User: The target is thioredoxin: MSVIEIKTKSDFDTLIKKTPFVAVQAHATWCGPCKAISPMFNKHAASLAIENTYAFARFDTDEVPDLAQEFGIRSIPAFFLFENGEKTSNLSGANPPALKKAVESLSEKAKAEGGKISTNEEF

The starting binder is a nanobody: QLQLVESGGGLVQAGGSMRLSCAASGSSSTVYGGWHRQAPGKQRELVAAILDDITYYDDSVKGRFTISRDNTKNTVYLQMNSLKVEDTAVYYCARTPPENPGKEYWGQGTQVTVSS

Structure prediction before any mutation:
Amino acid sequence: MSVIEIKTKSDFDTLIKKTPFVAVQAHATWCGPCKAISPMFNKHAASLAIENTYAFARFDTDEVPDLAQEFGIRSIPAFFLFENGEKTSNLSGANPPALKKAVESLSEKAKAEGGKISTNEEF
Amino acid sequence: QLQLVESGGGLVQAGGSMRLSCAASGSSSTVYGGWHRQAPGKQRELVAAILDDITYYDDSVKGRFTISRDNTKNTVYLQMNSLKVEDTAVYYCARTPPENPGKEYWGQGTQVTVSS
């Protein structure tokens, strides 16, 4: 699945309401480290996203400044992980091992929640 | 804390080649290196970047420029081939250290002038 481009704060609010797990990249077109790490974020989305369960999204801090302010962004790239509408972790800067660990950890939670919901028989 | 030494700029004829170097000192090795350029009257633009083994190139330089690094020298290079007059700009190196990847450090810039 591909990375969702968030164009407004309302788009983001809708996404986290309907999607249990969300990984969000904040970036800008002038940001060198963002350009360098974005292909990796795209690859994680392609391999880890789960329809209706685990979404990957991106927004441009210049295009959506109210969302950037809400997240308290001081530098980019930044990554924010959401579970059931609440931010549970964040990363600052272009750090491939840390990003991989974070999004894979959230993937394991997403698979466990999906398995529980799907089977509805075990904990 | 992280200090950058840029070198390699100068005057070159169109069609020629040039290599820029960006050596980092005063801190541990860097994880990210990028080259930007700013022509007179224009905004600074990203030209190429390297993050671990991932590379990025602006479409205007793809196939002509190559970014690379030598971790033993803590240096990032920009090899510029088939240079055009429109490549004339001040080139800036940007690097981030692994302990603070959210903080970019910038060089002072080096002039590249491509004559016809």

Where does it sit?

Advisor: The modelled site covers target residues Trp30 to Lys43, a largely helical stretch, along with Ser75 and the strand and loop running from Ser92 toward Pro96. All structures and binding outcomes here are computed rather than measured. Numbering is sequential along each chain and follows no antibody scheme. Each round is compared with the template, the best design so far.

User: Binder Leu51, in CDR2, rests against target Ala36, Ile37, Ala94 and Pro96. Characterise the binding outcome of Leu51Trp.

Advisor: Greatly impaired binding is predicted. The variant has no reliable placement on the target, so its contacts are unknown. The indole is probably too large for this hydrophobic patch.

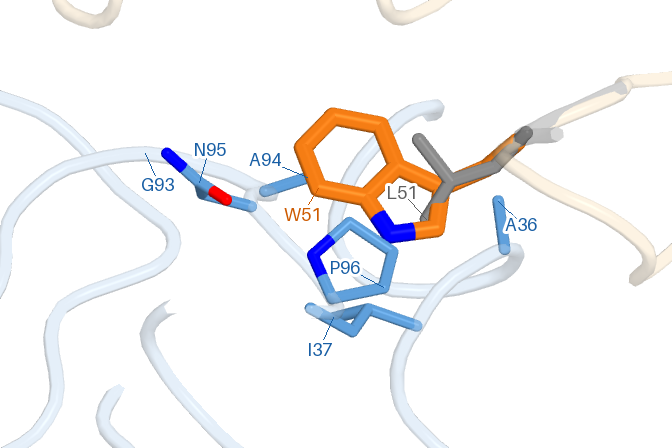
Leu51Trp laid onto the template's pose, with the old side chain gray, the new one orange, and target residues including Ala36, Ile37, Ala94 and Pro96 blue. Each close-up shows one of several predicted models, with close polar atoms joined by dashes; the text counts only contacts that most of the models share.

User: Leu51Ala, at that same patch: keep or toss, binding-wise?

Advisor: Toss; predicted binding worsens sharply, again without a dependable pose. A methyl group likely cannot reach the nonpolar surface that leucine covers.

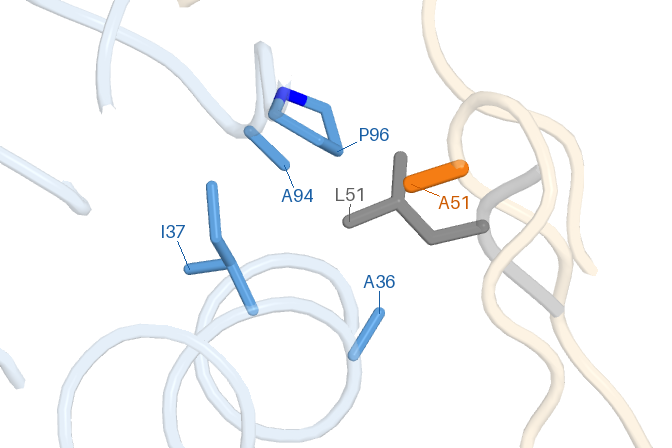
Leu51Ala beside target Ala36, Ile37, Ala94 and Pro96.

User: Binder Pro101, in CDR3, touches target Gly93. Is Pro101Ala predicted to improve on the template?

Advisor: Yes, an improvement, and it is carried forward. Alanine touches Gly93 too, so the contacts do not explain the gain.

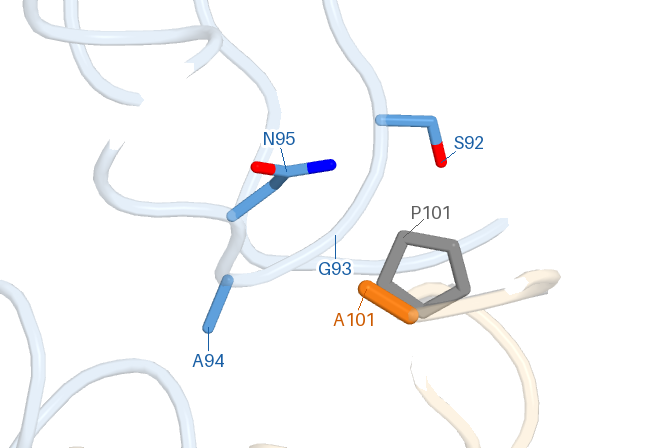
Pro101Ala beside target Ser92, Gly93, Ala94 and Asn95.

User: Binder Tyr56, in CDR2, lies against target Lys35, and binder Ala101 against target Gly93. Does Tyr56Asn/Ala101Pro do anything to binding at all?

Advisor: Yes, it is predicted to weaken it. Asn56 only grazes target Lys35 and Ala36, while Pro101 keeps the Gly93 contact. Losing the aromatic ring may matter, but the pair also undoes the previous gain, so this round cannot apportion the loss.

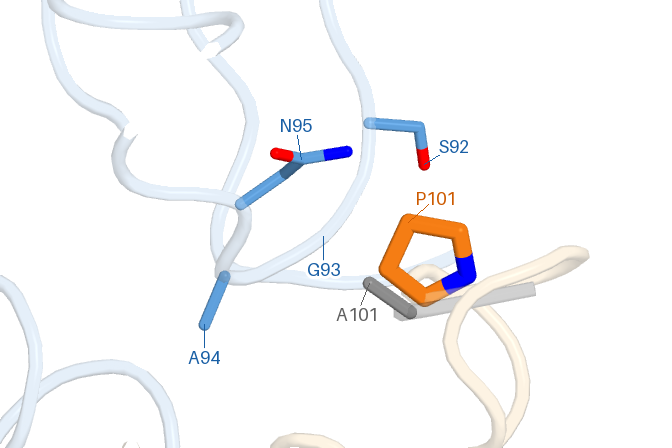
The Ala101Pro edit beside target Ser92 through Asn95.

User: Binder Tyr32, in CDR1, covers target Gly32, Pro33 and Ala36. What happens to binding if we go with Tyr32Leu?

Advisor: Predicted binding gets much weaker, and no convincing pose emerges. These small target residues probably suit a broad, flat ring better than a shorter, branched side chain.

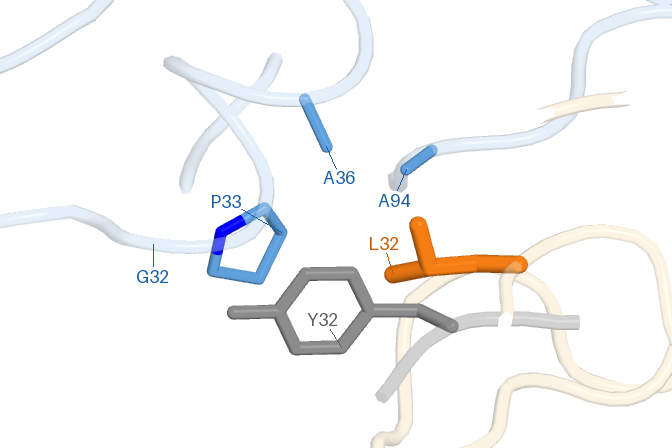
Tyr32Leu beside target Gly32, Pro33, Ala36 and Ala94.

User: Binder Asp52, in CDR2, just brushes target Pro96. State whether Asp52Ser is favourable or unfavourable for binding.

Advisor: Unfavourable, by prediction. Serine makes no lasting contact with the target, perhaps because it is too short to reach Pro96.

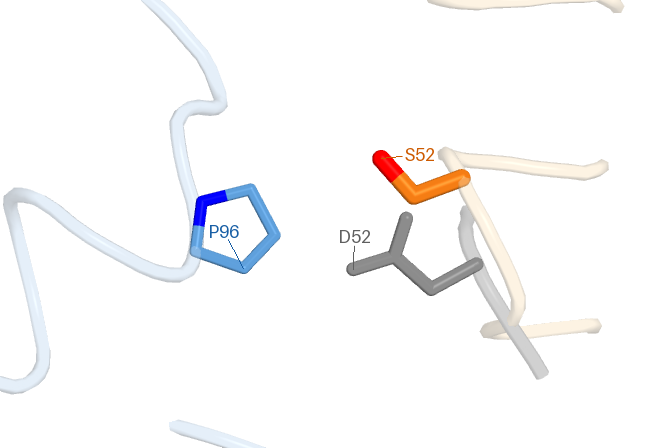
Asp52Ser with target Pro96.

User: Binder Gly102, in CDR3, skims target Ser75, Ser92 and Gly93. Characterise the binding outcome of Gly102Ala.

Advisor: Improved binding is predicted, and Ala102 joins Ala101 in the template. Alanine settles against target Ser92. Its methyl may fill a small gap, and replacing glycine may also steady the loop.

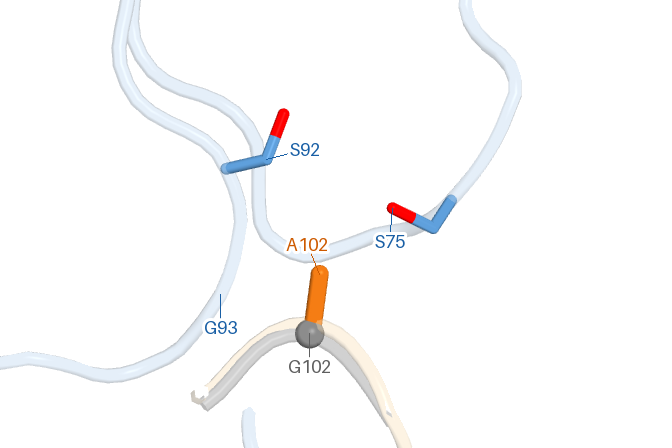
Gly102Ala beside target Ser75, Ser92 and Gly93.

User: Binder Leu51 still meets target Ala36, Ile37, Ala94 and Pro96. Leu51Tyr: keep or toss?

Advisor: Toss; computed binding is far worse, and the binder cannot be placed with confidence. With both aromatic replacements and alanine faring badly, the patch seems to need a medium-sized aliphatic side chain.

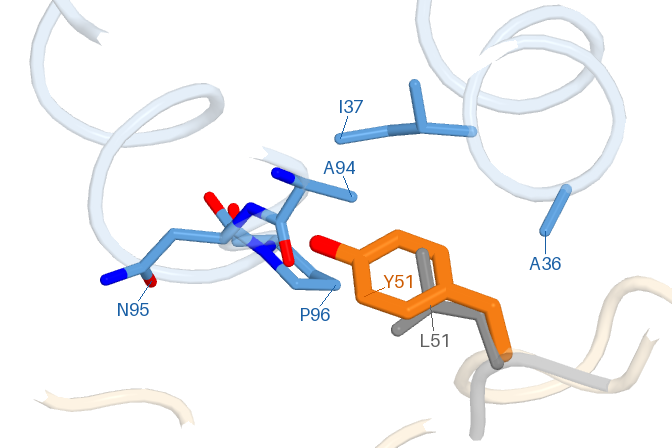
Leu51Tyr laid onto the template's pose, near target Ala36, Ile37, Ala94, Asn95 and Pro96.

User: Binder Ala102 sits against target Ser92. Is Ala102Asp predicted to be an improvement?

Advisor: No, a step backward. Aspartate still meets Ser92, but binder Ala101 loses a contact it makes with target Ala94 in the template. The larger, charged side chain may nudge the loop out of position.

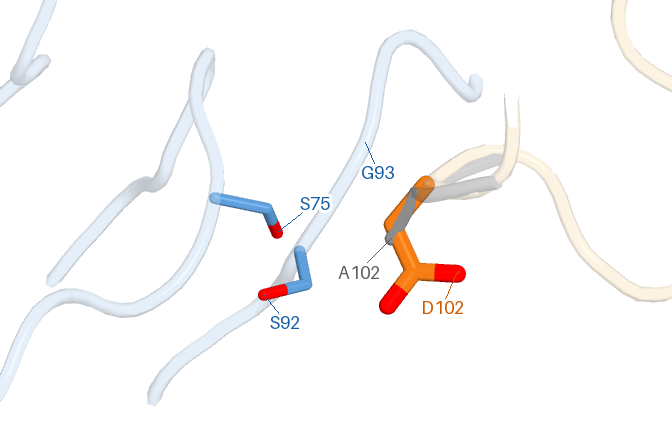
Ala102Asp beside target Ser75, Ser92 and Gly93.

User: Binder Ser29, in CDR1, has no stable target contact, while Ala102 touches target Ser92. Does Ser29Ile/Ala102Asp do anything to binding?

Advisor: Yes, it weakens predicted binding. Ile29 does not engage the target either, Asp102 stays on Ser92, and binder Ala101 again loses target Ala94. This resembles Ala102Asp alone, so the aspartate is the likely cause.

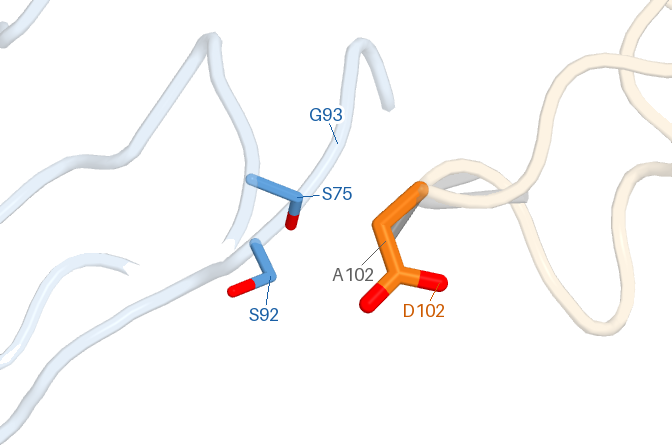
The Ala102Asp edit of this pair, with target Ser75, Ser92 and Gly93.

User: Binder Asp52 grazes target Pro96, and binder Ala102 rests on target Ser92. What happens if we go with Asp52Thr/Ala102His?

Advisor: Modelled binding gets much weaker. Thr52 makes fuller contact with Pro96, His102 lies against target Ser75 instead of Ser92, and binder Ala101 loses target Ala94. The bulky histidine may displace CDR3, though neither edit is tested alone.

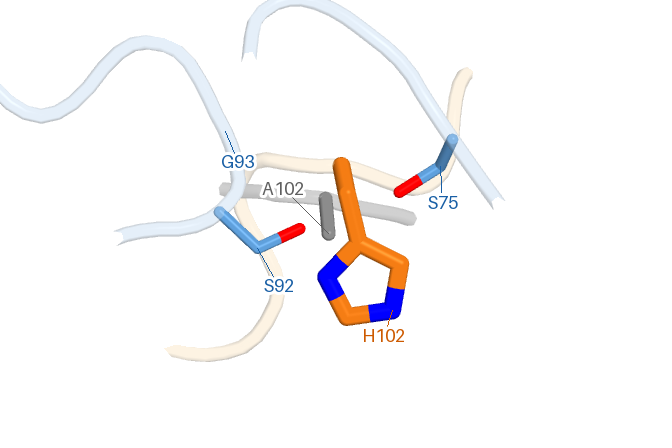
The Ala102His edit beside target Ser75, Ser92 and Gly93.

User: Binder Tyr56 leans on target Lys35. State whether Tyr56Asp is favourable or unfavourable.

Advisor: Strongly unfavourable in the prediction. Aspartate hardly reaches Lys35, despite their opposite charges. What this lysine offers is probably its hydrocarbon stem, a good surface for a ring to lie along.

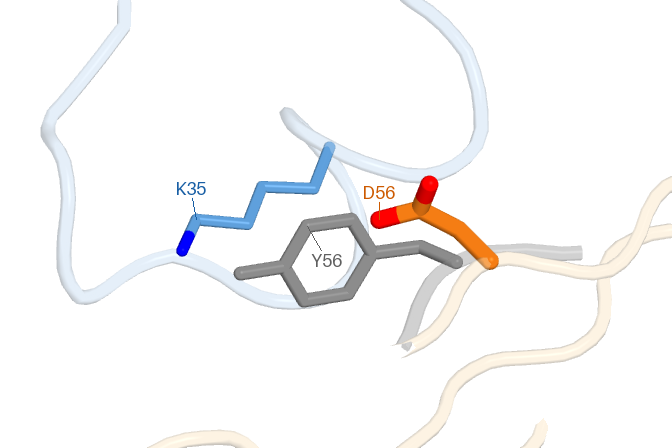
Tyr56Asp with target Lys35.

User: Back at binder Ala102, next to target Ser92, characterise the outcome of Ala102Gln.

Advisor: Impaired binding is predicted. Glutamine keeps Ser92 and adds a hydrogen bond to target Ser75, so the contacts do not account for the loss. Confining a long polar side chain and stripping its water may cost more than the bond returns.

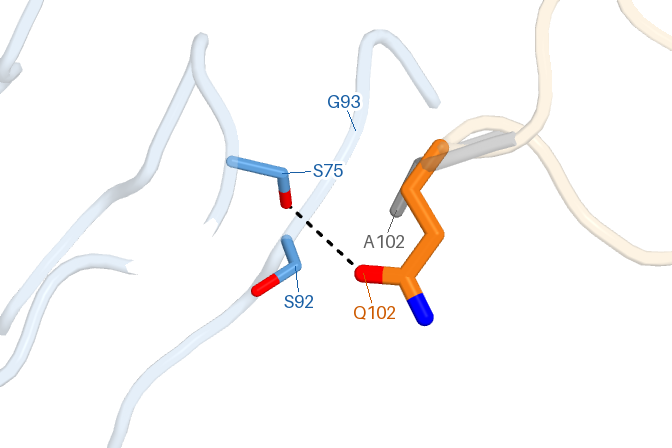
Ala102Gln beside target Ser75, Ser92 and Gly93.

User: Tyr56Asn alone, replacing the binder's ring on target Lys35: keep or toss?

Advisor: Toss; expected binding falls steeply. Asparagine makes only glancing contact with Lys35, and a new contact between binder Leu51 and target Met40 does not compensate. Neutral and charged replacements both fare badly, which points to the missing ring.

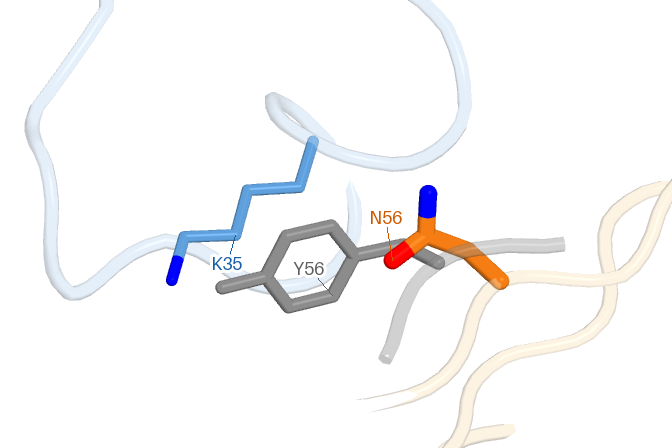
Tyr56Asn with target Lys35.

User: In the binder's CDR2, Asp52 brushes target Pro96, and Ile54 now touches target Pro39 and Met40. Is Asp52Ile/Ile54Gln predicted to improve on the template?

Advisor: Yes, an improvement, and both edits are carried forward. Ile52 rests on Pro96, Gln54 keeps only Pro39, and binder Leu51 picks up Met40. A nonpolar side chain plausibly suits the Pro96 ring better than a carboxylate does, but neither edit can be credited separately.

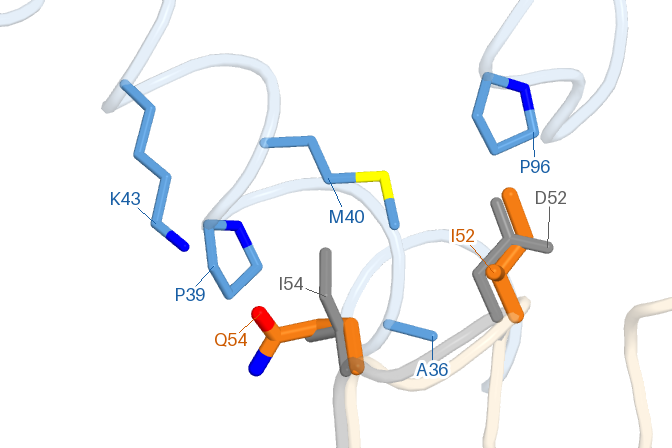
Asp52Ile/Ile54Gln with target Ala36, Pro39, Met40, Lys43 and Pro96.

User: Binder Ala101 now contacts target Gly93, Ala94 and Asn95. Does Ala101Pro do anything to binding at all?

Advisor: Not really, it is predicted to be about neutral, and the template keeps alanine. Proline touches only Gly93, yet the lost contacts bring no clear penalty. Alanine's earlier advantage apparently depends on the surrounding sequence.

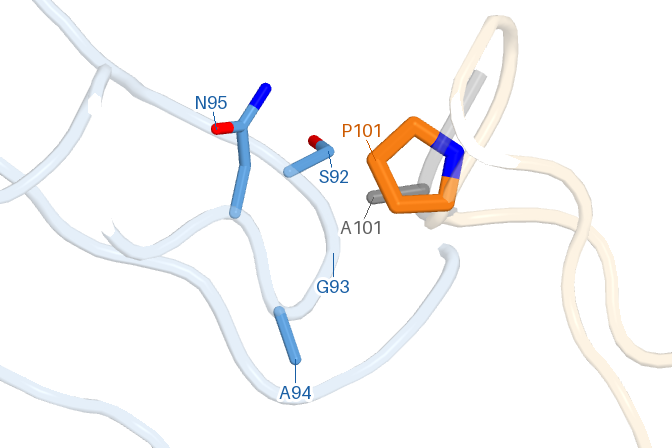
Ala101Pro beside target Ser92, Gly93, Ala94 and Asn95.

User: Binder Ala49, in CDR2, touches target Gly32, and binder Ala102 touches target Ser92. What happens with Ala49Leu/Ala102Leu?

Advisor: Predicted binding gets far weaker, with no trustworthy pose. Leucine may overcrowd a close fit at either position or at both.

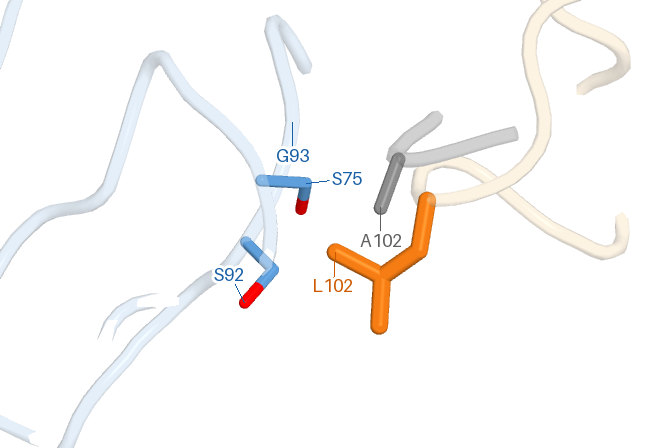
The Ala102Leu edit laid onto the template's pose, near target Ser75, Ser92 and Gly93.

User: Binder Gln54 lies against target Pro39. State whether Gln54Asn is favourable or unfavourable.

Advisor: Neither; it looks neutral in the prediction, so glutamine stays. Asparagine touches target Met40 instead, suggesting that either amide can find a comparable resting place on this helix.

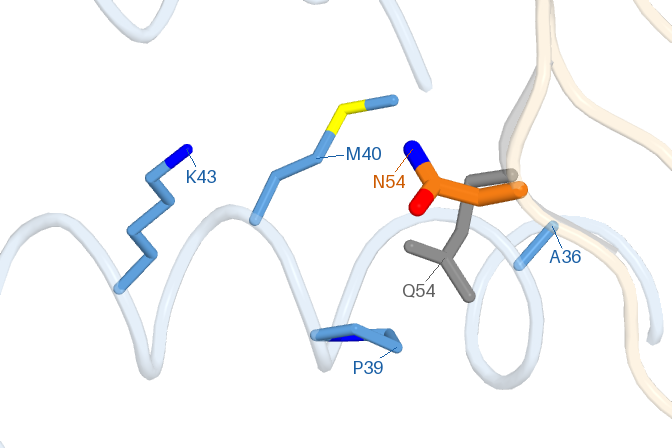
Gln54Asn with target Ala36, Pro39, Met40 and Lys43.

User: Binder Ile50, in CDR2, skims target Ala36, and binder Glu104, in CDR3, rests on target Pro33. Characterise the outcome of Ile50Thr/Glu104Ser.

Advisor: Severely impaired binding is predicted. Thr50 has no persistent target contact, Ser104 scarcely reaches Pro33, and binder Gln54 loses target Pro39. Serine may be too short and threonine may unsettle CDR2, but their effects cannot be separated.

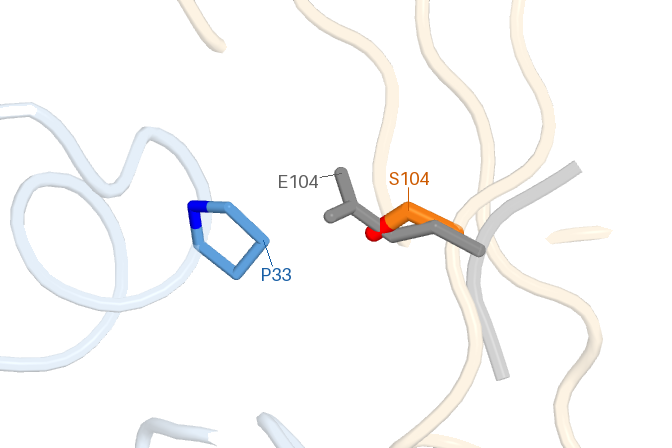
The Glu104Ser edit with target Pro33.

User: Which design comes out best overall?

Advisor: The one carrying Asp52Ile/Ile54Gln/Pro101Ala/Gly102Ala: QLQLVESGGGLVQAGGSMRLSCAASGSSSTVYGGWHRQAPGKQRELVAAILIDQTYYDDSVKGRFTISRDNTKNTVYLQMNSLKVEDTAVYYCARTPPENAAKEYWGQGTQVTVSS

It is predicted to bind far better than the starting nanobody, and its interface is modelled with confidence.

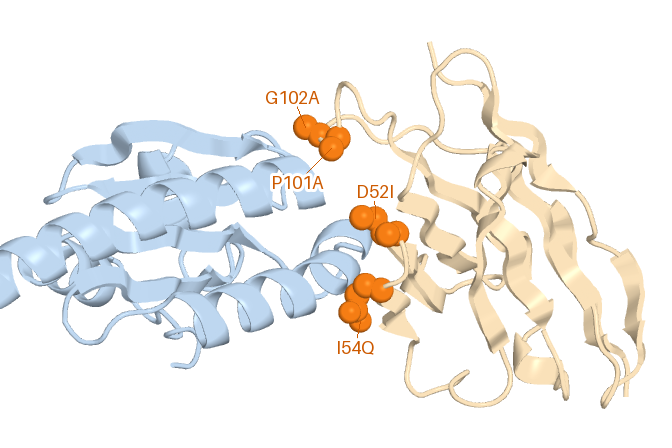
The whole complex, with thioredoxin pale blue, the binder pale orange, and the Asp52Ile/Ile54Gln/Pro101Ala/Gly102Ala side chains as orange spheres.

User: What does this target want from a binder?

Advisor: The predictions favour close, mostly nonpolar packing, apparently carried by binder positions 32, 51 and 56. Tyr32 supplies a ring over target Gly32, Pro33 and Ala36. Leu51 fits a medium-sized aliphatic side chain among target Ala36, Ile37, Met40 and Pro96. Tyr56 lies along target Lys35.

Around that core, they favour alanine at binder position 102, against target Ser92, and the binder pair Ile52 and Gln54, against target Pro96 and Pro39. Asparagine serves about as well at 54, and alanine at 101 is better than or similar to proline, depending on context. Binder Ala49, Ile50 and Glu104 seem worth keeping, though the evidence comes only from paired edits. The binder's framework Leu46 touches target Gly32 and Lys35 but is untested.

The predictions argue against shrinking binder position 51 or making it aromatic, giving up either tyrosine ring, putting serine at 52, or going larger than alanine at 102. An opposite charge or an extra hydrogen bond appears to be no substitute here for a side chain that fits.